# Designing an antibody Fv against ribonuclease VapC

The target was the bacterial ribonuclease VapC: MFDTDVLIWALRGNQRSAKTIDGAESLEVSIINYMELLQGGRNKNERHMIRAFLGDLGFNILPLSENIGHRAGIYMEQYSLKAELGIADALIAATAVERGLLLCTGNAKHYRNIEGVSLQVFRP

The starting Fv, with VH and VL each numbered sequentially, was: VH: QVQLQESGPGLVKPSETLSLTCTVSGGVNRYGVYTWIRQPPGKGLEWIGYIFLGRTTVYNPSLKSRVTISVDTSKSQFSLKLSSVTAADTAVYYCATIGFNFSSLLNGIGVWGHGTTVTVSS VL: DIQMTQSPSSVSASVGDRVTITCRASQGISDDLAWYQQKPGKAPKLLIYAADKLESGVPSRFSGSGSGTDFTLTISSLQPEDFATYYCQQYYDTPWTFGQGTKVEIK

A model of the two together, with the target as the first chain:
């Protein structure tokens, strides 16, 4: 599962992020990652490119579920003060854990101490 | 700096297919945006289309049924095919790429080829 | 389609003059506007992107302004090498469209 920053690096033409994505057996992102990408798209053409990037490469956009919501709530209770964990990061981490997926991210410090999260640290 | 060079025949007969190739120094970035623009003699610029991700194409509706843009990463090239040409397709054809910035995916057409003149004549 | 209308179609000016070119979009395009310079027999060259951002290597006498539908390219002190045709272009939506051009002639 890919965090938003990895996807942004790929869209900017970063070769290391492109190799990481091209080498993955399956392509997953959270609906939160999708929403963050759309928030960065400033016009119709950029939004088309974001949708084409996810759709044509075959990314699976993982929805929120009842279990993901519960787990994210637990993460916020345990880590929001200690690790300054944000709502978006809690939902992303919970999605990765509930789906049994490795989370590829350049922001490993946000996730490193969260119970059950498996990380692949990305460096651009 | 990426450099672009157009190649292809300068003369094409009416009803035939115009075929141009753009060579990209340093190779085609799979996530790059590659585009074709043309300029008829003494006239302004017309966008033809682009290709993104080596396969996702968007074409100018005025040309859509006649245009194919494709990428060959092994040759570091992208191509234009324009079918069923007429004298109206006589123009200078430019290949180009789009730059990206930190806050946006697009920041104008930053890198242009030299242009190649294509004449449609019997 | 988004139509781009430039004004004036040509301008004749002296070295050192301030030159202003306007571009109007048929609908709102935010700041997704670029300006290009084209000299005879040459490819267009990007001057300004995002309405007001100067491309690397472009002289500071060039500036852009505007948002929405009305945009302006300004040359603060015209130089002999600024003889060219200038085009605006929107990249807010496809098809990407150019203005019809403005020819700047040096007296």
């Amino acid at each position: 599962m890919f965090d938003t920053d990895v996807l942004i690096w790929a869209l900017r033409g970063n070769q290391r992020s492109a190799k990481t994505i091209d080498g993955a057996e399956s392509l997953e992102v959270s609906i939160i990652n999708y929403m963050e990408l759309l928030q960065g798209g400033r016009n119709k053409n950029e939004r088309h490119m974001i949708r084409a990037f996810l759709g044509d490469l075959g990314f699976n956009i993982l929805p929120l579920s009842e279990n993901i919501g519960h787990r994210a709530g637990i993460y916020m209770e345990q880590y929001s003060l200690k690790a300054e964990l944000g709502i978006a990061d809690a939902l992303i981490a919970a999605t990765a854990v509930e789906r049994g997926l490795l989370l590829c991210t350049g922001n490993a410090k946000h996730y490193r101490n969260i119970e059950g999260v498996s990380l692949q640290v990305f460096r651009p | 700096q990426v450099q672009l060079q157009e190649s292809g025949p300068g003369l094409v007969k009416p009803s035939e297919t115009l075929s141009l190739t753009c060579t990209v120094s340093g190779g085609v970035n799979r996530y790059g945006v590659y585009t074709w623009i043309r300029q008829p003699p003494g006239k302004g610029l017309e966008w033809i289309g682009y290709i993104f991700l080596g396969r996702t194409t968007v074409y100018n509706p005025s040309l859509k049924s006649r245009v194919t843009i494709s990428v060959d990463t092994s040759k570091s090239q992208f191509s234009l095919k324009l079918s069923s040409v007429t004298a109206a397709d006589t123009a200078v054809y430019y290949c180009a790429t789009i730059g990206f910035n930190f806050s946006s995916l697009l920041n104008g057409i930053g890198v242009w080829g030299h242009g190649t003149t294509v004449t449609v004549s019997s | 389609d988004i139509q781009m209308t430039q004004s004036p179609s040509s301008v004749s000016a002296s070295v050192g003059d301030r030159v202003t070119i306007t571009c109007r979009a048929s609908q709102g395009i935010s700041d997704d506007l670029a300006w290009y310079q084209q000299k005879p027999g040459k490819a267009p060259k990007l001057l300004i992107y995002a309405a007001d951002k100067l491309e690397s290597g472009v002289p500071s006498r060039f500036s852009g302004s505007g948002s929405g539908t009305d945009f302006t390219l300004t040359i603060s002190s015209l130089q002999p090498e600024d003889f060219a045709t200038y085009y605006c272009q929107q990249y807010y939506d496809t098809p990407w469209t150019f203005g019809q051009g403005t020819k700047v002639e040096i007296k």

All structures and binding effects described here were predicted by computation, not measured.

## Step 1: VH Tyr31→Ser and VH Phe52→Leu

Predicted affinity following these swaps turned out lower. VH Tyr31 had rested against target Ala18, Phe53 and Leu57 while hydrogen-bonding to Asp22, and VH Phe52 had covered target Met49. The variant could not be placed reliably. Removing aromatic rings probably left hydrophobic surface uncovered, though neither swap could be blamed individually. The starting design remained the current lead.

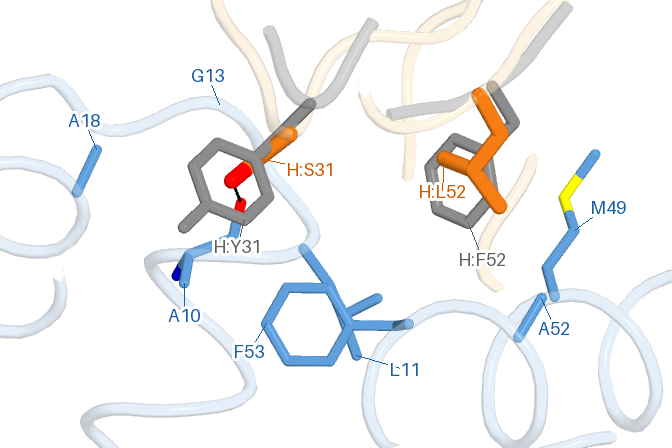
VH Tyr31→Ser and Phe52→Leu near target Ala18, Met49 and Phe53, with old side chains gray, new ones orange and target residues blue. Dashes in these pictures mark polar contacts in a single prediction; the text counts only contacts that most of the models share.

## Step 2: VH Leu53→Met and VL Tyr92→His

This double mutant was classed as roughly neutral for predicted affinity. In CDR-H2, methionine kept leucine's contact with target Phe53 and also reached Leu57. In CDR-L3, histidine still met target Asn43 but lost tyrosine's packing against Lys44 and its backbone hydrogen bonds to Lys44 and Asn45. A gain may have offset a loss, and neither swap was kept.

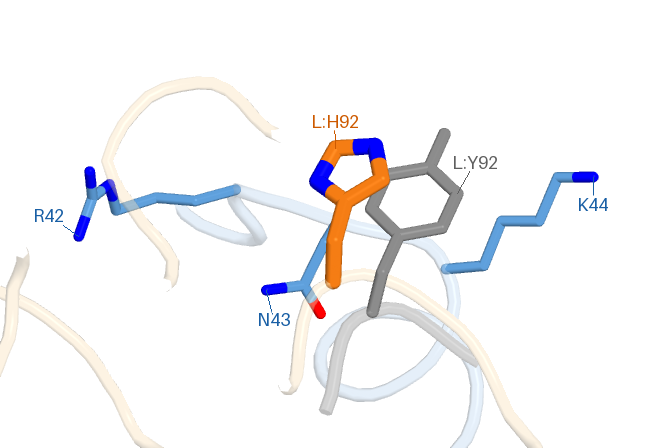
VL Tyr92→His beside target Arg42, Asn43 and Lys44.

## Step 3: VH Thr56→Trp and VL Asp32→Tyr

Together, these swaps made predicted binding stronger. VH Thr56 had touched target Ala52 and hydrogen-bonded to Asp56. Tryptophan preserved both interactions and spread across His48 and Asp56, as a broad ring can along a helix. In CDR-L1, tyrosine traded aspartate's hydrogen bond to target Asn43 for one to Glu46, and lay against Arg42, Asn43 and Glu46.

Wider coverage plausibly helped, but the credit could not be divided, and CDR-H3 contacts shifted too. Both swaps entered the current lead.

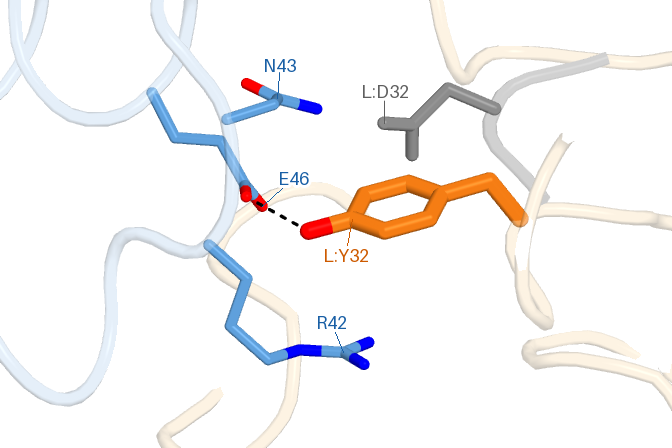
VL Asp32→Tyr beside target Arg42, Asn43 and Glu46.

## Step 4: VH Tyr31→Lys

Modelled affinity following this swap came out far lower, and it was discarded. The CDR-H1 tyrosine had been nestled among target Ala10, Ala18, Ile21, Phe53 and Leu57, with a hydrogen bond to Asp22. Lysine yielded no dependable pose. Although it could in principle pair with an aspartate, this largely nonpolar patch apparently needed the ring, consistent with step 1.

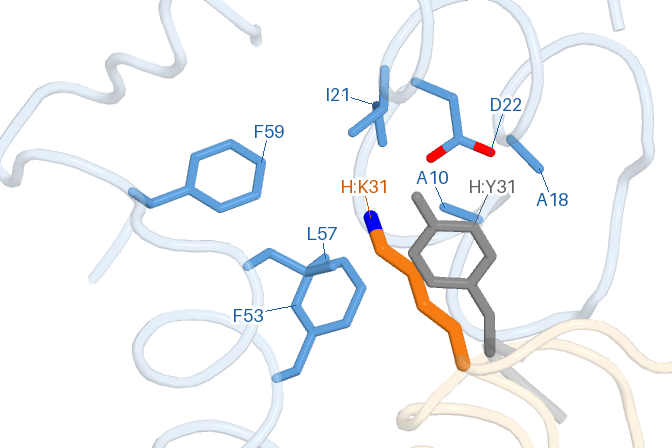
VH Tyr31→Lys, overlaid on the earlier design's pose, among target Ala18, Ile21, Asp22, Phe53 and Leu57.

## Step 5: VH Leu53→His and VH Asn101→Trp

This mutant was classed as strongly affinity-reducing in the prediction. VH Leu53 had lain against target Ala52, Phe53 and Asp56, whereas VH Asn101 in CDR-H3 had no consistent partner. The variant's placement was uncertain. A polar ring may have suited leucine's site poorly, or tryptophan may have disturbed its loop. Both swaps were dropped.

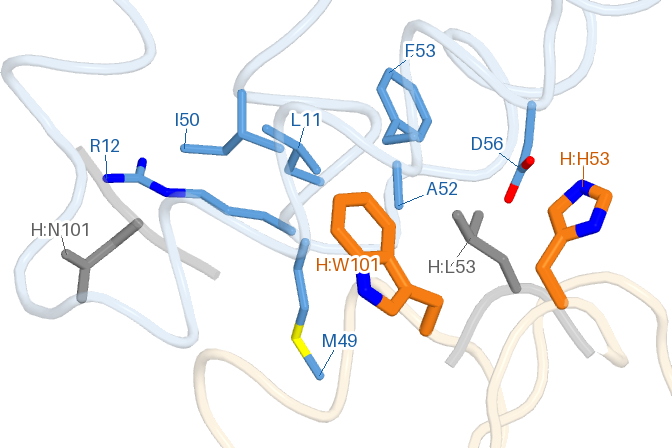
VH Leu53→His and Asn101→Trp near target Arg12, Ala52, Phe53 and Asp56.

## Step 6: VH Leu53→Tyr

This swap made predicted binding weaker. Tyrosine gave up leucine's packing on target Ala52 and Phe53 and only grazed Asp56. The hydrogen bond from VH Tyr31 to target Asp22 also disappeared, as did the contact of VH Trp56 with target His48. With steps 2 and 5, this suggested a site better suited to aliphatic chains than to rigid rings. Leucine stayed.

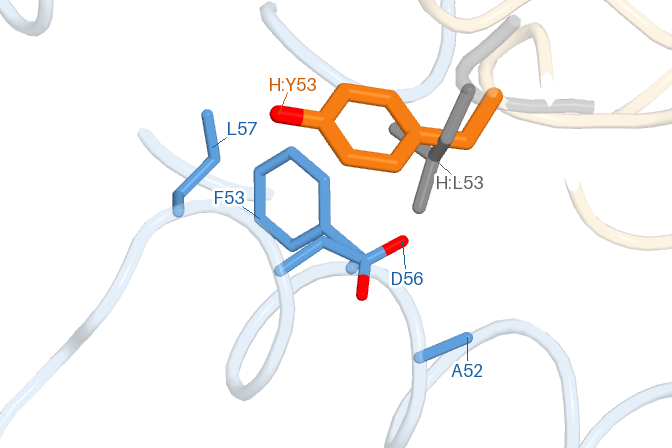
VH Leu53→Tyr beside target Ala52, Phe53, Asp56 and Leu57.

## Step 7: VH Asn29→Ser

Computed affinity following this swap was essentially unchanged. The CDR-H1 asparagine had hydrogen-bonded to the backbone of target Gly13, while serine simply rested against that residue. The bond seemed to be worth little, as is common where water can supply a replacement. The current lead kept asparagine.

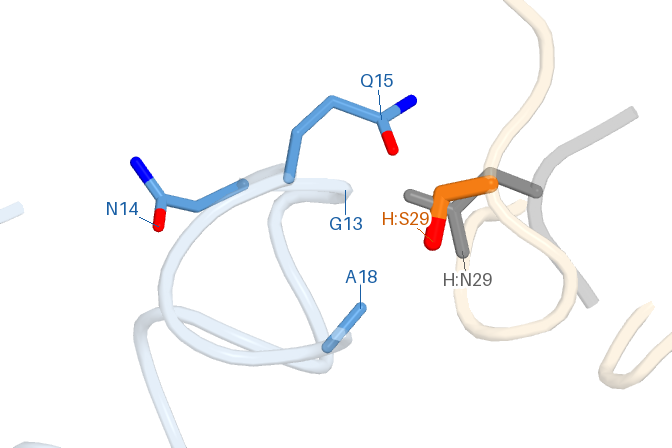
VH Asn29→Ser near target Gly13, Asn14 and Gln15.

## Step 8: VL Tyr32→Ser

This mutant was classed as affinity-enhancing in the prediction. Serine surrendered tyrosine's contacts with target Arg42 and Glu46, but stayed against Asn43 and hydrogen-bonded to it, as the original aspartate had. VH Tyr50 and Leu106 gained packing on target Asn45, and VH Leu105 on target Leu11, although VH Trp56 lost its hydrogen bond to target Asp56.

The smaller residue may have let neighboring loops settle closer. Tyrosine was evidently dispensable, which hinted, without proving it, that tryptophan had driven the gain in step 3. Serine joined the current lead.

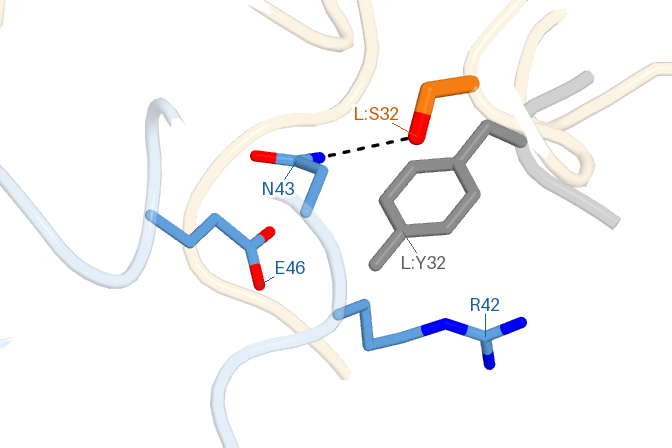
VL Tyr32→Ser beside target Arg42, Asn43 and Glu46.

## Step 9: VL Tyr91→Gln

This swap weakened predicted binding and was not adopted. Both side chains only brushed target Asn43 and Asn45, so direct contacts explained little. Nearby, however, VL Trp96 went from hydrogen-bonding with target Asn45 to merely touching it, and VH Leu106 lost its packing there. The tyrosine may have braced these neighbors.

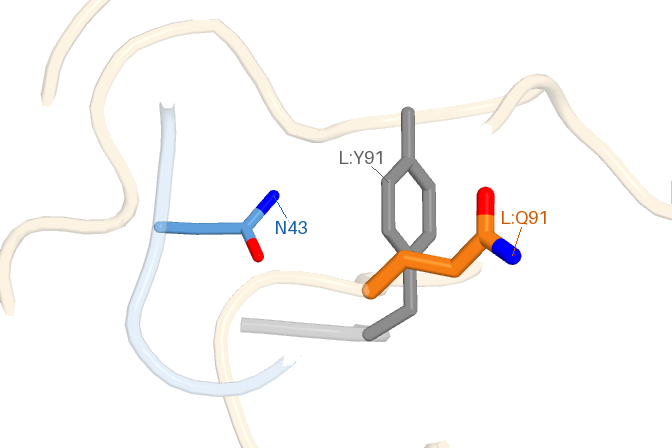
VL Tyr91→Gln near target Asn43.

## Step 10: VH Tyr50→Asp and VH Leu106→Asn

Predicted affinity following these swaps turned out much lower. VH Tyr50 had both contacted and hydrogen-bonded to target Asn45. VH Leu106 had covered target Asn45, Glu46 and Met49, with its backbone bonded to Glu46. No trustworthy pose emerged. Short polar side chains probably could not fill this central space, though their separate effects remained unknown. Neither was retained.

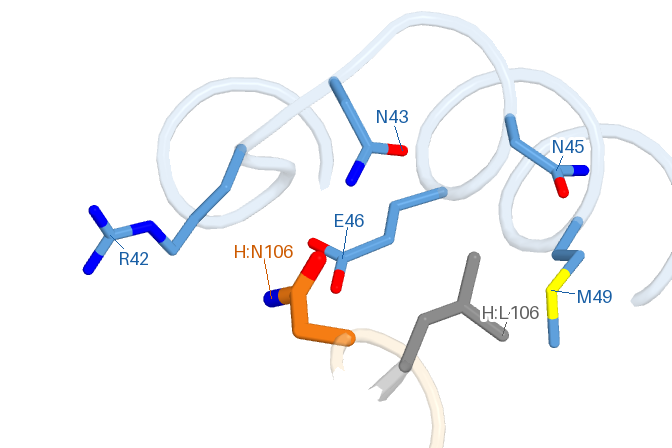
VH Leu106→Asn, overlaid on the earlier design's pose, near target Asn45, Glu46 and Met49.

## Step 11: VL Asp93→Arg

This mutant was classed as sharply reducing predicted affinity. The CDR-L3 aspartate had sat against target Lys44, and with arginine the complex could not be modelled with confidence. A long, positive side chain facing a lysine plausibly brought both repulsion and crowding. Aspartate remained.

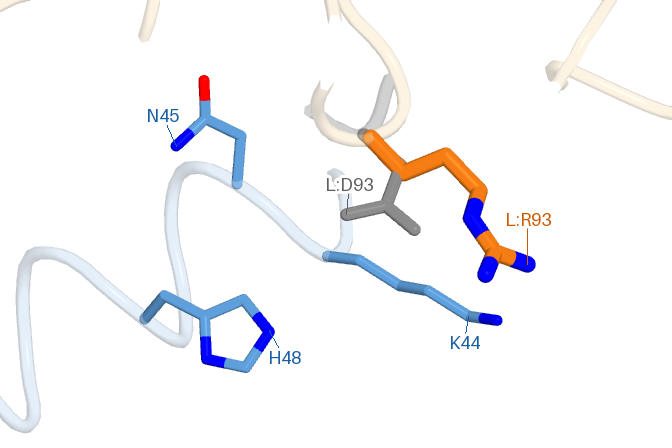
VL Asp93→Arg, overlaid on the earlier design's pose, near target Lys44, Asn45 and His48.

## Step 12: VH Phe52→Met and VH Ser104→Glu

These swaps made modelled binding weaker. Methionine contacted target Met49, as phenylalanine had. In CDR-H3, serine had skimmed target Arg12, Arg42 and Glu46, and glutamate formed a salt bridge with Arg42. Meanwhile VH Leu53 lost contact with target Ala52. Losing the ring, or bringing an acid near target Glu46, may have outweighed the new bridge. The pair was set aside.

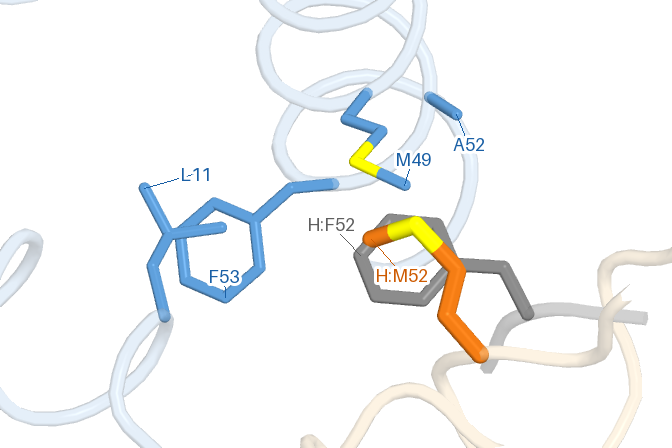
VH Phe52→Met near target Met49, Ala52 and Phe53.

## Step 13: VL Asp93→Glu

Predicted affinity following this swap was lower. Glutamate kept aspartate's contact with target Lys44 and added a salt bridge to it, so the contacts did not explain the decline. Taken with step 11, the result suggested that a short side chain mattered here, perhaps for loop shape. The current lead was unchanged.

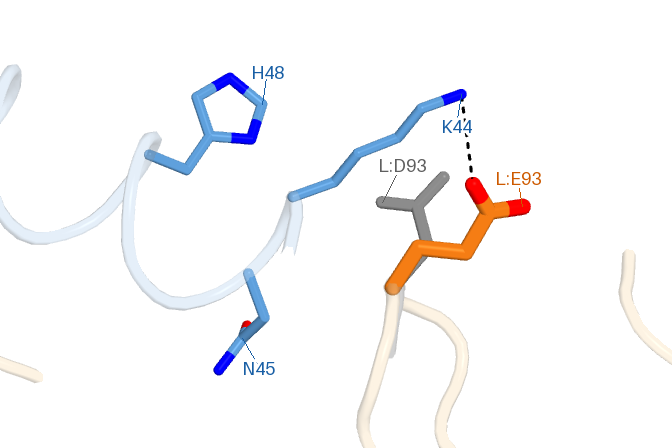
VL Asp93→Glu near target Lys44, Asn45 and His48.

## Step 14: VL Asp31→Ser

This mutant was classed as affinity-reducing by the computation. The CDR-L1 aspartate had formed a salt bridge with target Arg42, whereas serine found no lasting partner. VL Trp96 also lost its hydrogen bond to target Asn45. The charge pair probably helped anchor VL, and aspartate was kept.

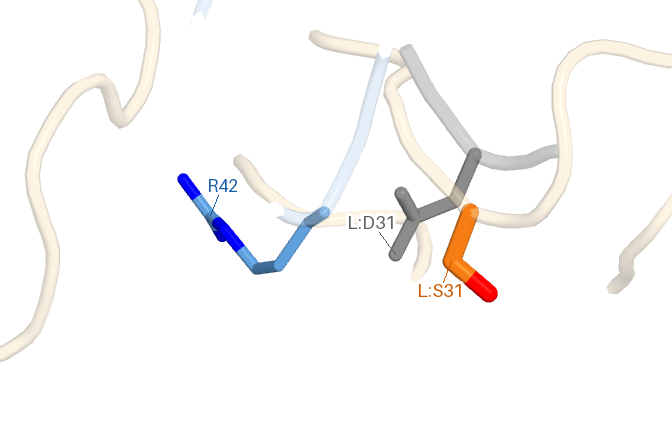
VL Asp31→Ser near target Arg42.

## Step 15: VH Ser103→Glu

This swap strengthened predicted binding. The CDR-H3 serine had made no stable contact, and glutamate only lightly touched target Arg12. Attraction between opposite charges may have helped even without a salt bridge, but so faint a contact left the reason uncertain. Glutamate entered the current lead.

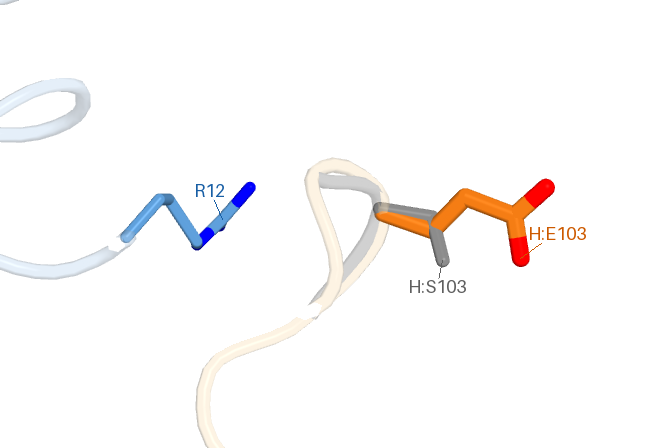
VH Ser103→Glu near target Arg12.

## The best design and what the target favored

The design from step 15 was the best overall: VH: QVQLQESGPGLVKPSETLSLTCTVSGGVNRYGVYTWIRQPPGKGLEWIGYIFLGRWTVYNPSLKSRVTISVDTSKSQFSLKLSSVTAADTAVYYCATIGFNFESLLNGIGVWGHGTTVTVSS VL: DIQMTQSPSSVSASVGDRVTITCRASQGISDSLAWYQQKPGKAPKLLIYAADKLESGVPSRFSGSGSGTDFTLTISSLQPEDFATYYCQQYYDTPWTFGQGTKVEIK

It differed from the start by VH Thr56→Trp, VH Ser103→Glu and VL Asp32→Ser. Its predicted binding was far stronger, and its interface was modelled with confidence.

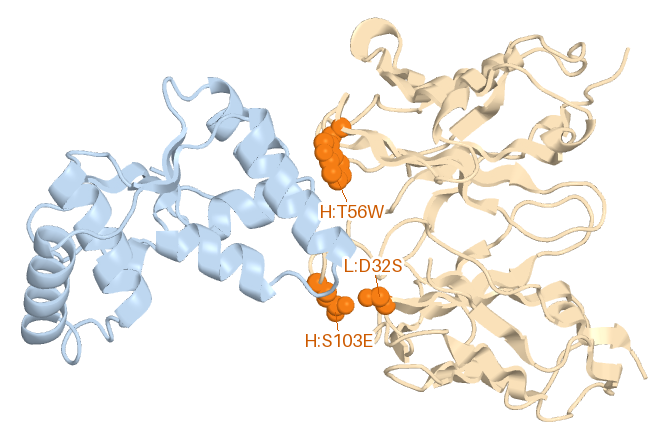
The final complex, with the target pale blue, the binder pale orange and side chains that differ from the start as orange spheres.

The predictions favored hydrophobic coverage of the target's helices. VH Tyr31 supplied a ring against target Ala10, Ala18, Phe53 and Leu57, and VH Leu53 an aliphatic chain beside target Ala52 and Phe53. VH Phe52 and Leu106 covered target Met49, while VH Trp56 lay across target His48 and Ala52, although these were tested only in pairs of swaps. VH Phe100, Phe102 and Leu105, never varied, contacted the stretch from target Trp9 to Gly13.

Around target Arg42 to Asn45, the predictions favored short polar residues: VL Asp31 for Arg42, VL Ser32 for Asn43 and VL Asp93 for Lys44. These were accompanied by the rings of VH Tyr50 and VL Tyr91, Tyr92 and Trp96. Charges complemented the target elsewhere too, with VH Glu103 near target Arg12 and the unvaried VH Arg30 and Arg55 paired with target Asp22 and Asp56.

The predictions argued against removing the rings at VH position 31 or VL position 91, putting a ring at VH position 53 or VL position 32, losing the acid at VL position 31, and lengthening the side chain at VL position 93, especially with a positive charge. An added salt bridge did not by itself guarantee stronger predicted binding.